The target was an addiction module antidote protein of the HigA family, from Sphingobacteriaceae.

Target sequence: MNVVKDRYGNDLKIKAFHVGEYLREEIEARGLIKKVVAEKIGILPTHLSEILNGKRSLSVKTAVKLEDVLDGISADYWLSLQMQFDIQETKQELALTE

Starting binder sequence: QKKSYKIALRYVEENLDEILKNFPPEKAAELKREGKELFFKRLKKNGGNLKPELMNGVLQAAADGVQAYQEEMERKNAQ

Backbone model:
Amino acid sequence: MNVVKDRYGNDLKIKAFHVGEYLREEIEARGLIKKVVAEKIGILPTHLSEILNGKRSLSVKTAVKLEDVLDGISADYWLSLQMQFDIQETKQELALTE
Amino acid sequence: QKKSYKIALRYVEENLDEILKNFPPEKAAELKREGKELFFKRLKKNGGNLKPELMNGVLQAAADGVQAYQEEMERKNAQ
Repeated sequence: MNVVKDRYGNDLKIKAFHVGEYLREEIEARGLIKKVVAEKIGILPTHLSEILNGKRSLSVKTAVKLEDVLDGISADYWLSLQMQFDIQETKQELALTE
Repeated sequence: QKKSYKIALRYVEENLDEILKNFPPEKAAELKREGKELFFKRLKKNGGNLKPELMNGVLQAAADGVQAYQEEMERKNAQ
């Protein structure tokens, strides 16, 4: 993961978005119905809703299944966005415990 | 194939605002426009394939520009 650095070589504070933001927009832009997407990838509609609202992480299995529904986007795209967000959140949490 | 870049563009825009927050507003607006142009230029060069490294590369270019500007101002003040 390429991390943005300040002039002293320290990680710059970057606000990352939960993968659910990206996934929700893609589903909406393609005019897909969330319930149908959930059915096709084999998860409950409430579980998909939790992912899209930032309440639940995207599993590797679900990311791979999304390739069959969201043509042209690989699983590693979603997982990379999630990893960026998780790293950012973890750094903020650790900073609070100094 | 069809992809939405709306959230990726929002990511770039919001983080550019933070990087440029201490610039004069007119200069910050100019650099933000240039950063957004760079985002789409690199996206097009990468065949429309969006990834976090591409988005962060634009932010790094902006951060490097801030440093260069600050160093120039320091040289002028130290004359």

All structures and binding effects described here were predicted by computation, and none was measured in an experiment.

The first variant had phenylalanine in place of Tyr11 and histidine in place of Glu14, both in binder helix 1. The tyrosine had rested against target residues Ile14 to Phe17 and hydrogen-bonded to Gln84, while the glutamate had paired with target Lys15. Predicted affinity fell sharply, and no reliable complex emerged. Losing either polar link could have been responsible. The starting design remained the template for further swaps.

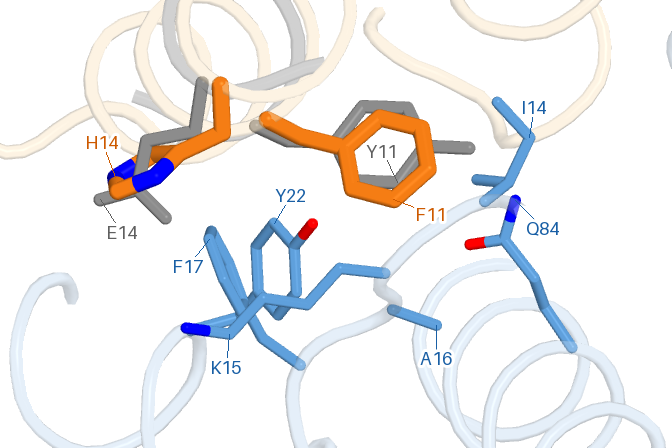
Phenylalanine in place of Tyr11 and histidine in place of Glu14, with old side chains gray, new ones orange and target residues, including Lys15, Phe17 and Gln84, blue. The close-ups each come from a single predicted structure, whose polar contacts are dashed; the description keeps to bonds found in a majority of the models.

Threonine in place of Ile19 (helix 1) came with aspartate in place of Glu74 (helix 3). The original residues had only grazed target Leu12 and Arg7, respectively. This was a much poorer predicted binder, with no dependable placement. Such marginal contacts did not explain the loss, although both new residues generally favor helices less.

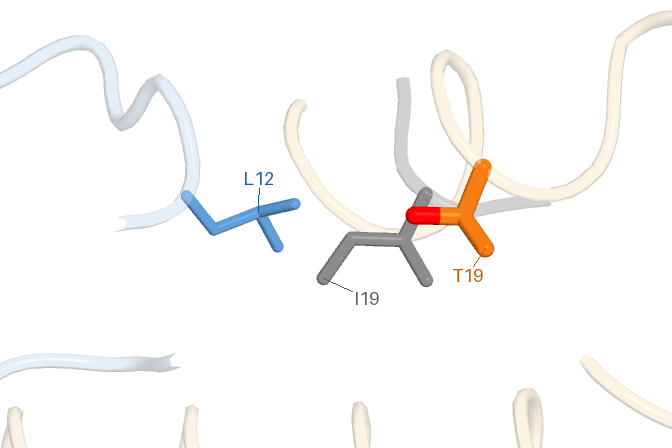
Threonine in place of binder Ile19, near target Leu12, overlaid on the template's pose.

Arginine in place of Glu53 changed a helix 3 residue that had lain against target Asn2. Predicted affinity fell steeply, and the binding arrangement became uncertain. The reversed charge or longer side chain may have been unsuitable beside the target's amino terminus.

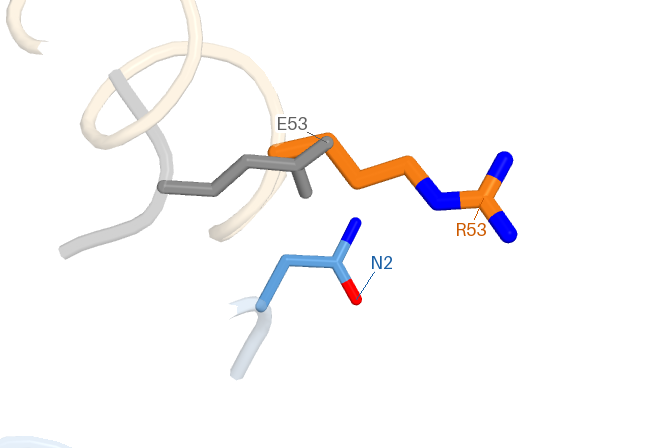
Arginine in place of binder Glu53, beside target Asn2.

Farther along helix 3, alanine in place of Gln67 shortened a side chain that had touched target Arg7. Predicted affinity rose, and this variant became the template. Alanine kept the contact, and binder Lys2 gained salt bridges to target Glu25 and Glu26, although binder Glu14 lost its bridge. Alanine's strong preference for helices may have helped.

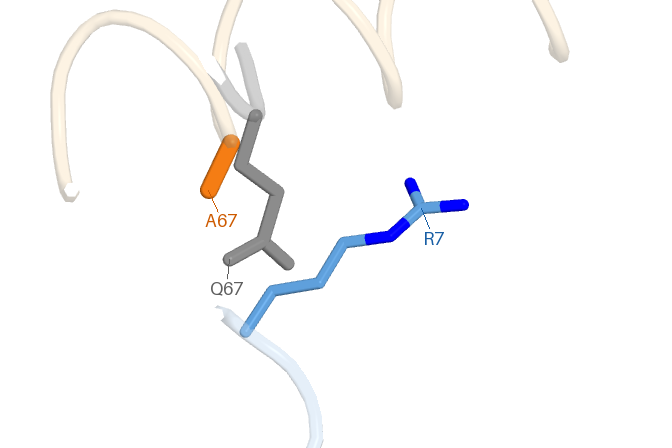
Alanine in place of binder Gln67, beside target Arg7.

The next variant carried tryptophan in place of both Asn15 and Ala67. The helix 1 asparagine had contacted target Ile14 and hydrogen-bonded to the backbone of Lys15, and the alanine had met target Arg7. It was a far poorer predicted binder and could not be positioned reliably. Crowding by either ring, or loss of the hydrogen bond, was a plausible cause.

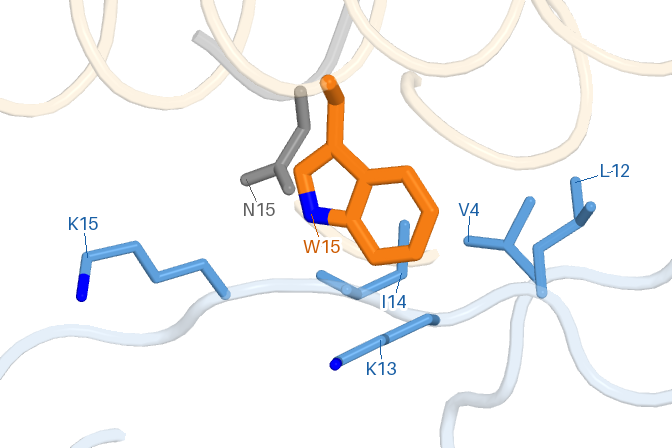
Tryptophan in place of binder Asn15, near target Ile14 and Lys15, overlaid on the template's pose.

Leucine in place of Glu14 was combined with isoleucine in place of Met55, in helix 3. The glutamate had only brushed target Lys15 and Phe17, and the methionine target Tyr22, Leu81 and Gln84. Predicted affinity fell greatly, leaving no trustworthy complex. These faint contacts offered no clear explanation.

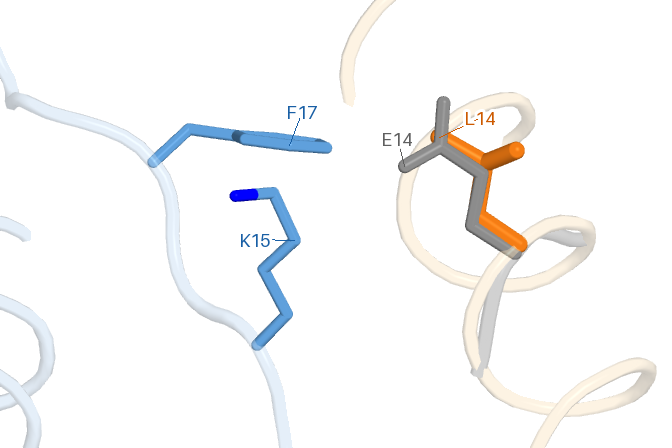
Leucine in place of binder Glu14, near target Lys15 and Phe17, overlaid on the template's pose.

Aspartate in place of Pro52 altered the start of helix 3, where proline had sat against Ser80, Leu81 and Gln84 of a target helix. The result was a much poorer predicted binder, with no settled orientation. A carboxylate was probably costly to shield from water against this partly nonpolar patch.

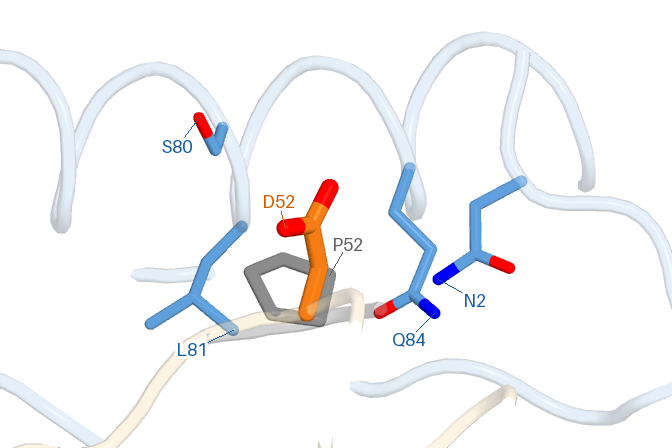
Aspartate in place of binder Pro52, near target Ser80, Leu81 and Gln84, overlaid on the template's pose.

Tyrosine in place of Ile7 enlarged a helix 1 residue that had nestled among target Phe17, Glu21, Tyr22 and Glu25. Predicted affinity fell sharply. Of these partners the ring kept only Tyr22, reaching instead to target Glu26, Ile73, Tyr77 and Trp78. It was apparently too large for the space isoleucine had filled.

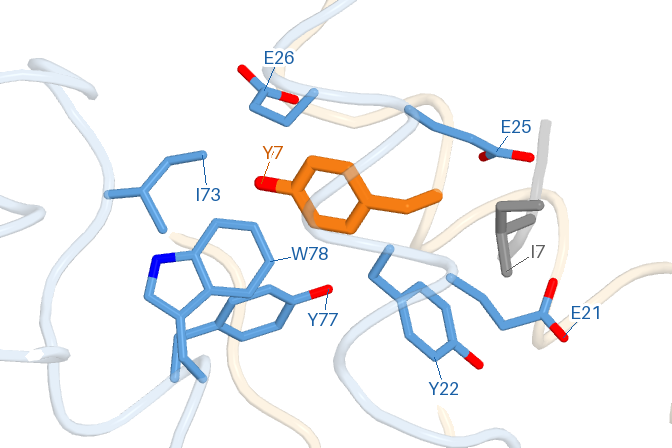
Tyrosine in place of binder Ile7, among target Tyr22, Glu25, Ile73 and Tyr77.

In helix 3, leucine in place of Ala63 extended a residue that had lightly touched target Val4, Lys5 and Leu12. This variant was a poorer predicted binder. Leucine made fuller contact with Val4 and Leu12, but the distant salt bridges of binder Lys2 disappeared. The local contacts did not account for the decline.

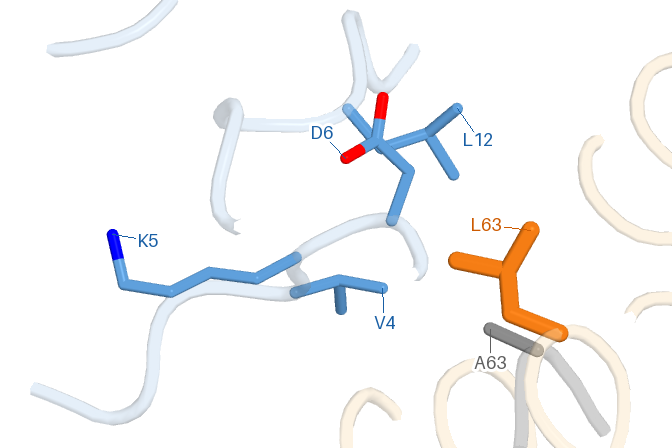
Leucine in place of binder Ala63, near target Val4 and Leu12.

Asparagine in place of Ser4, in the binder's opening loop, accompanied alanine in place of Tyr11. The serine had hydrogen-bonded to target Glu25, and the tyrosine had spanned target Ile14 to Phe17 and bonded to Gln84. Predicted affinity fell a long way. Asparagine scarcely reached Glu25, and alanine retained only Phe17. Removing the ring probably mattered, though the two swaps' effects could not be separated.

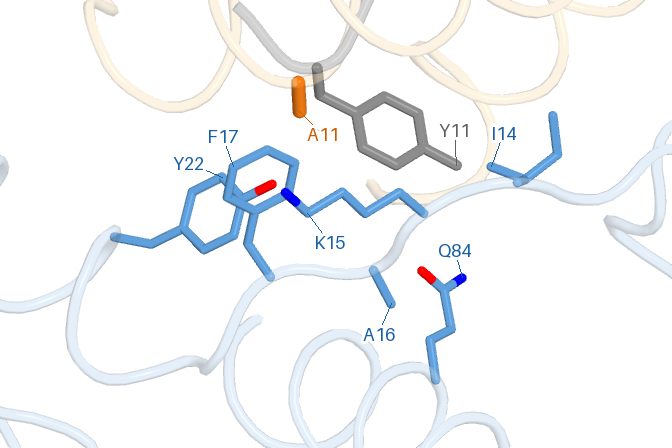
Alanine in place of binder Tyr11, near target Ile14, Phe17 and Gln84.

Glycine in place of Arg10 removed a helix 1 side chain that had leaned on target Phe17. This made a far poorer predicted binder. Glycine held no lasting contact, although binder Glu14 now reached Phe17. Lost packing and a more flexible helix may both have contributed.

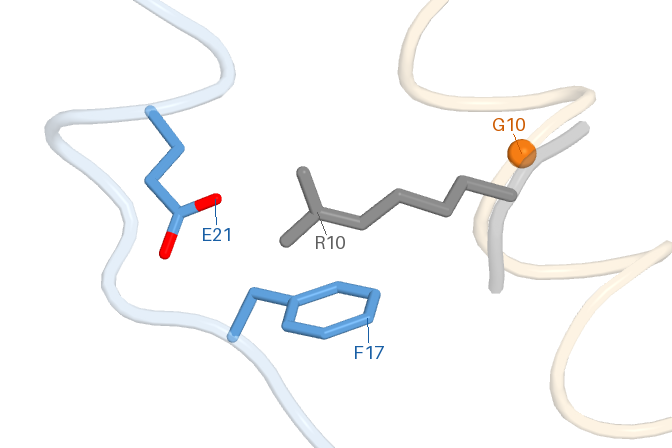
Glycine in place of binder Arg10, near target Phe17 and Glu21.

Another variant paired leucine in place of Pro52 with aspartate in place of Glu53. The proline had met target Ser80, Leu81 and Gln84, and the glutamate target Asn2. Predicted affinity rose, and both swaps entered the template. Leucine kept proline's partners, both new residues reached target Met1, and aspartate hydrogen-bonded to the backbone of Asn2. The pair may have improved the fit while preserving a nonpolar residue beside an acidic one.

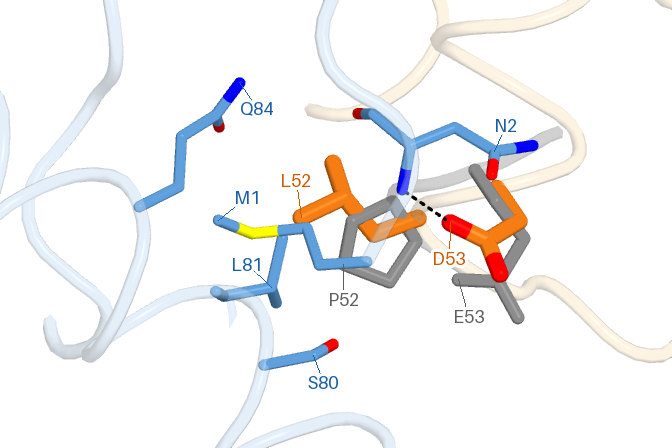
Leucine in place of binder Pro52 and aspartate in place of Glu53, with target Met1, Asn2, Ser80, Leu81 and Gln84.

Asparagine in place of Arg10 and tyrosine in place of Ile19 came together in helix 1. The arginine had rested on target Phe17, whereas the isoleucine had skimmed target Leu12. Predicted affinity fell steeply, and no convincing complex formed. As with glycine, losing the long arginine side chain may have hurt, but the tyrosine could also have interfered.

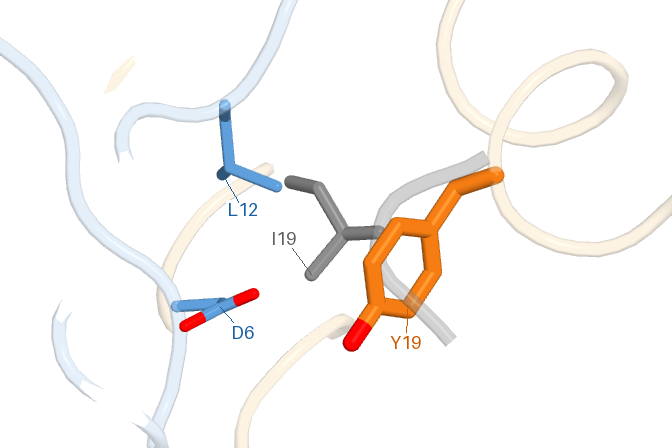
Tyrosine in place of binder Ile19, near target Asp6 and Leu12.

Two binder loops changed with proline in place of Lys3 and serine in place of Lys51. Lys3 had contacted target Gly72 and Ile73, while Lys51 had hardly reached target Tyr77. The variant was a better predicted binder and became the template. Proline stayed against Ile73, serine remained peripheral, and binder Leu59 gained contact with target Ile14. Proline may have stiffened the opening loop, although neither swap was tested alone.

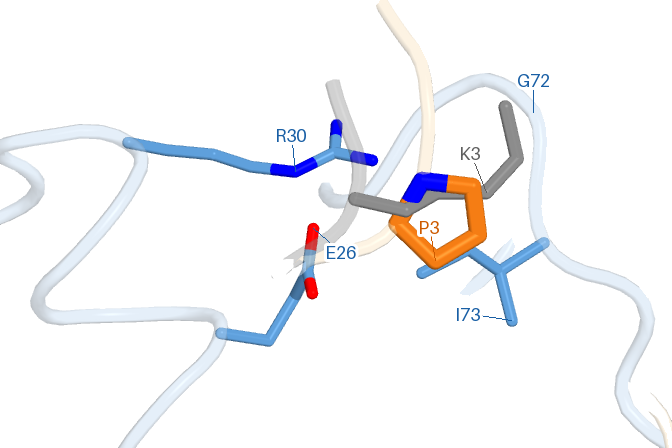
Proline in place of binder Lys3, near target Gly72 and Ile73.

Aspartate in place of Asn15 put a charge where the amide had touched target Ile14 and bonded to the backbone of Lys15. Predicted affinity fell greatly. Both contacts persisted, but binder Ser4 and Lys6 lost hold of target Glu25. A charge beside nonpolar Ile14 may have been unfavorable despite the nearly identical shape.

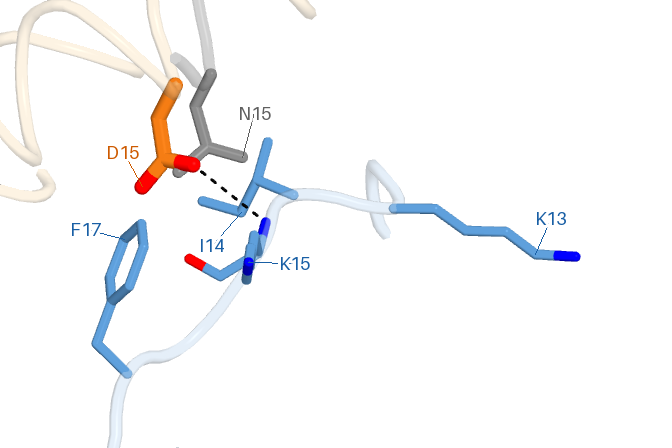
Aspartate in place of binder Asn15, beside target Ile14 and Lys15.

Serine in place of Asp53 was tested with tyrosine in place of Gln60, also in helix 3. In this template the aspartate had only grazed target Asn2, while the glutamine had met target Val4 and hydrogen-bonded to the backbone of Lys5. Predicted affinity fell. Serine made no stable contact, tyrosine kept Val4 without the hydrogen bond, and binder Asn56 lost its bond to the backbone of Asn2. A looser hold on the target's amino-terminal segment was a likely cause.

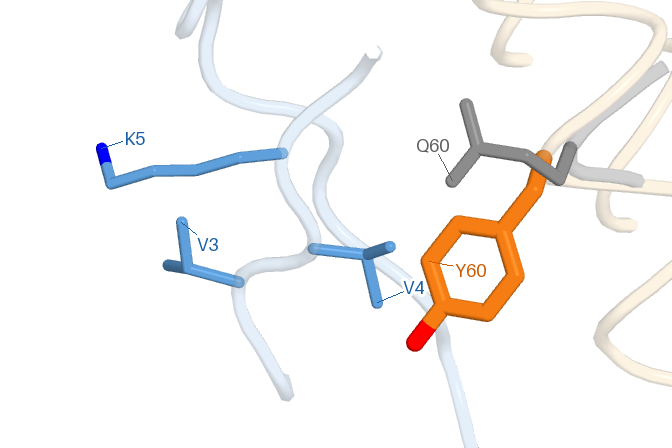
Tyrosine in place of binder Gln60, beside target Val4 and Lys5.

Leucine in place of Pro3 was joined by proline in place of Leu52. Pro3 had touched target Ile73, and Leu52 target Ser80 and Gln84. The combination was a poorer predicted binder, even though the new leucine added target Tyr77 and the restored proline added target Met1 and Leu81. Contacts did not explain this, and altered backbone flexibility may have mattered more.

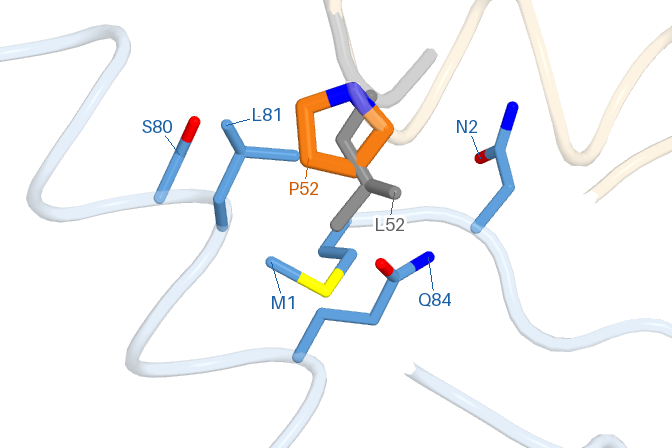
Proline in place of binder Leu52, near target Met1, Ser80, Leu81 and Gln84.

Phenylalanine in place of Asn15 was combined with serine in place of Leu52. The asparagine had engaged target Ile14 and the Lys15 backbone, and the leucine target Ser80 and Gln84. Predicted affinity fell sharply, and the binder shifted. Phenylalanine lay against target Val4, Leu12 and Ile14 without the backbone bond, serine turned to target Met1 and Asp76, and binder Ile7 left target Phe17. The new contacts apparently could not compensate for the displaced ones.

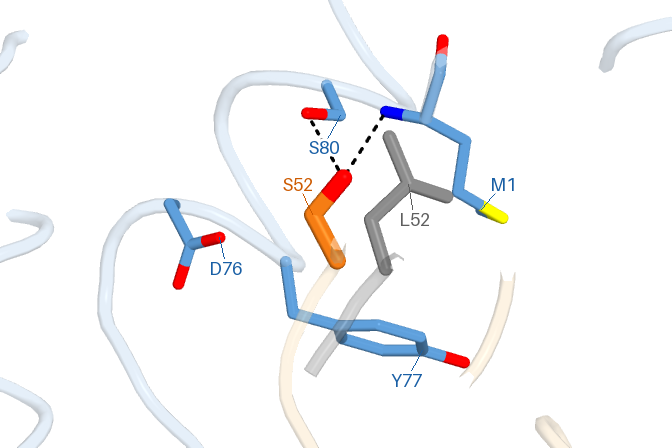
Serine in place of binder Leu52, near target Met1, Asp76 and Ser80, with the template overlaid on the variant's pose.

The best design overall therefore carried proline in place of Lys3, serine in place of Lys51, leucine in place of Pro52, aspartate in place of Glu53 and alanine in place of Gln67. It was a far better predicted binder than the starting design, and its interface was modelled with confidence.

Final binder sequence: QKPSYKIALRYVEENLDEILKNFPPEKAAELKREGKELFFKRLKKNGGNLSLDLMNGVLQAAADGVAAYQEEMERKNAQ

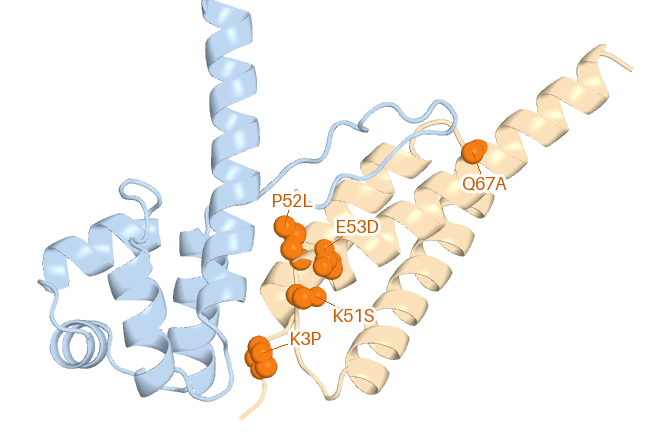
The final complex, with the target pale blue, the binder pale orange and side chains that differ from the start as orange spheres.

The predictions favored an interface carried by two binder helices. In helix 1, they preferred compact, nonpolar Ile7 beside target Phe17 and Tyr22, the long Arg10 side chain across target Phe17 and Glu21, and neutral Asn15 at the backbone of target Lys15. Binder Tyr11 supplied a ring for target Ile14 and Phe17 and a hydrogen bond to Gln84, though it was never changed alone.

In helix 3, they favored a nonpolar residue at position 52, an acidic one at 53 and alanine at 63 and 67, with the amides of Asn56 and Gln60 holding the target's amino-terminal backbone. Proline at 3 and serine at 51 were favored as a pair. The predictions argued against extra bulk at 7 or 63, glycine at 10, aspartate at 15 or 52, and arginine at 53. Touching more of the target was not enough to raise predicted affinity.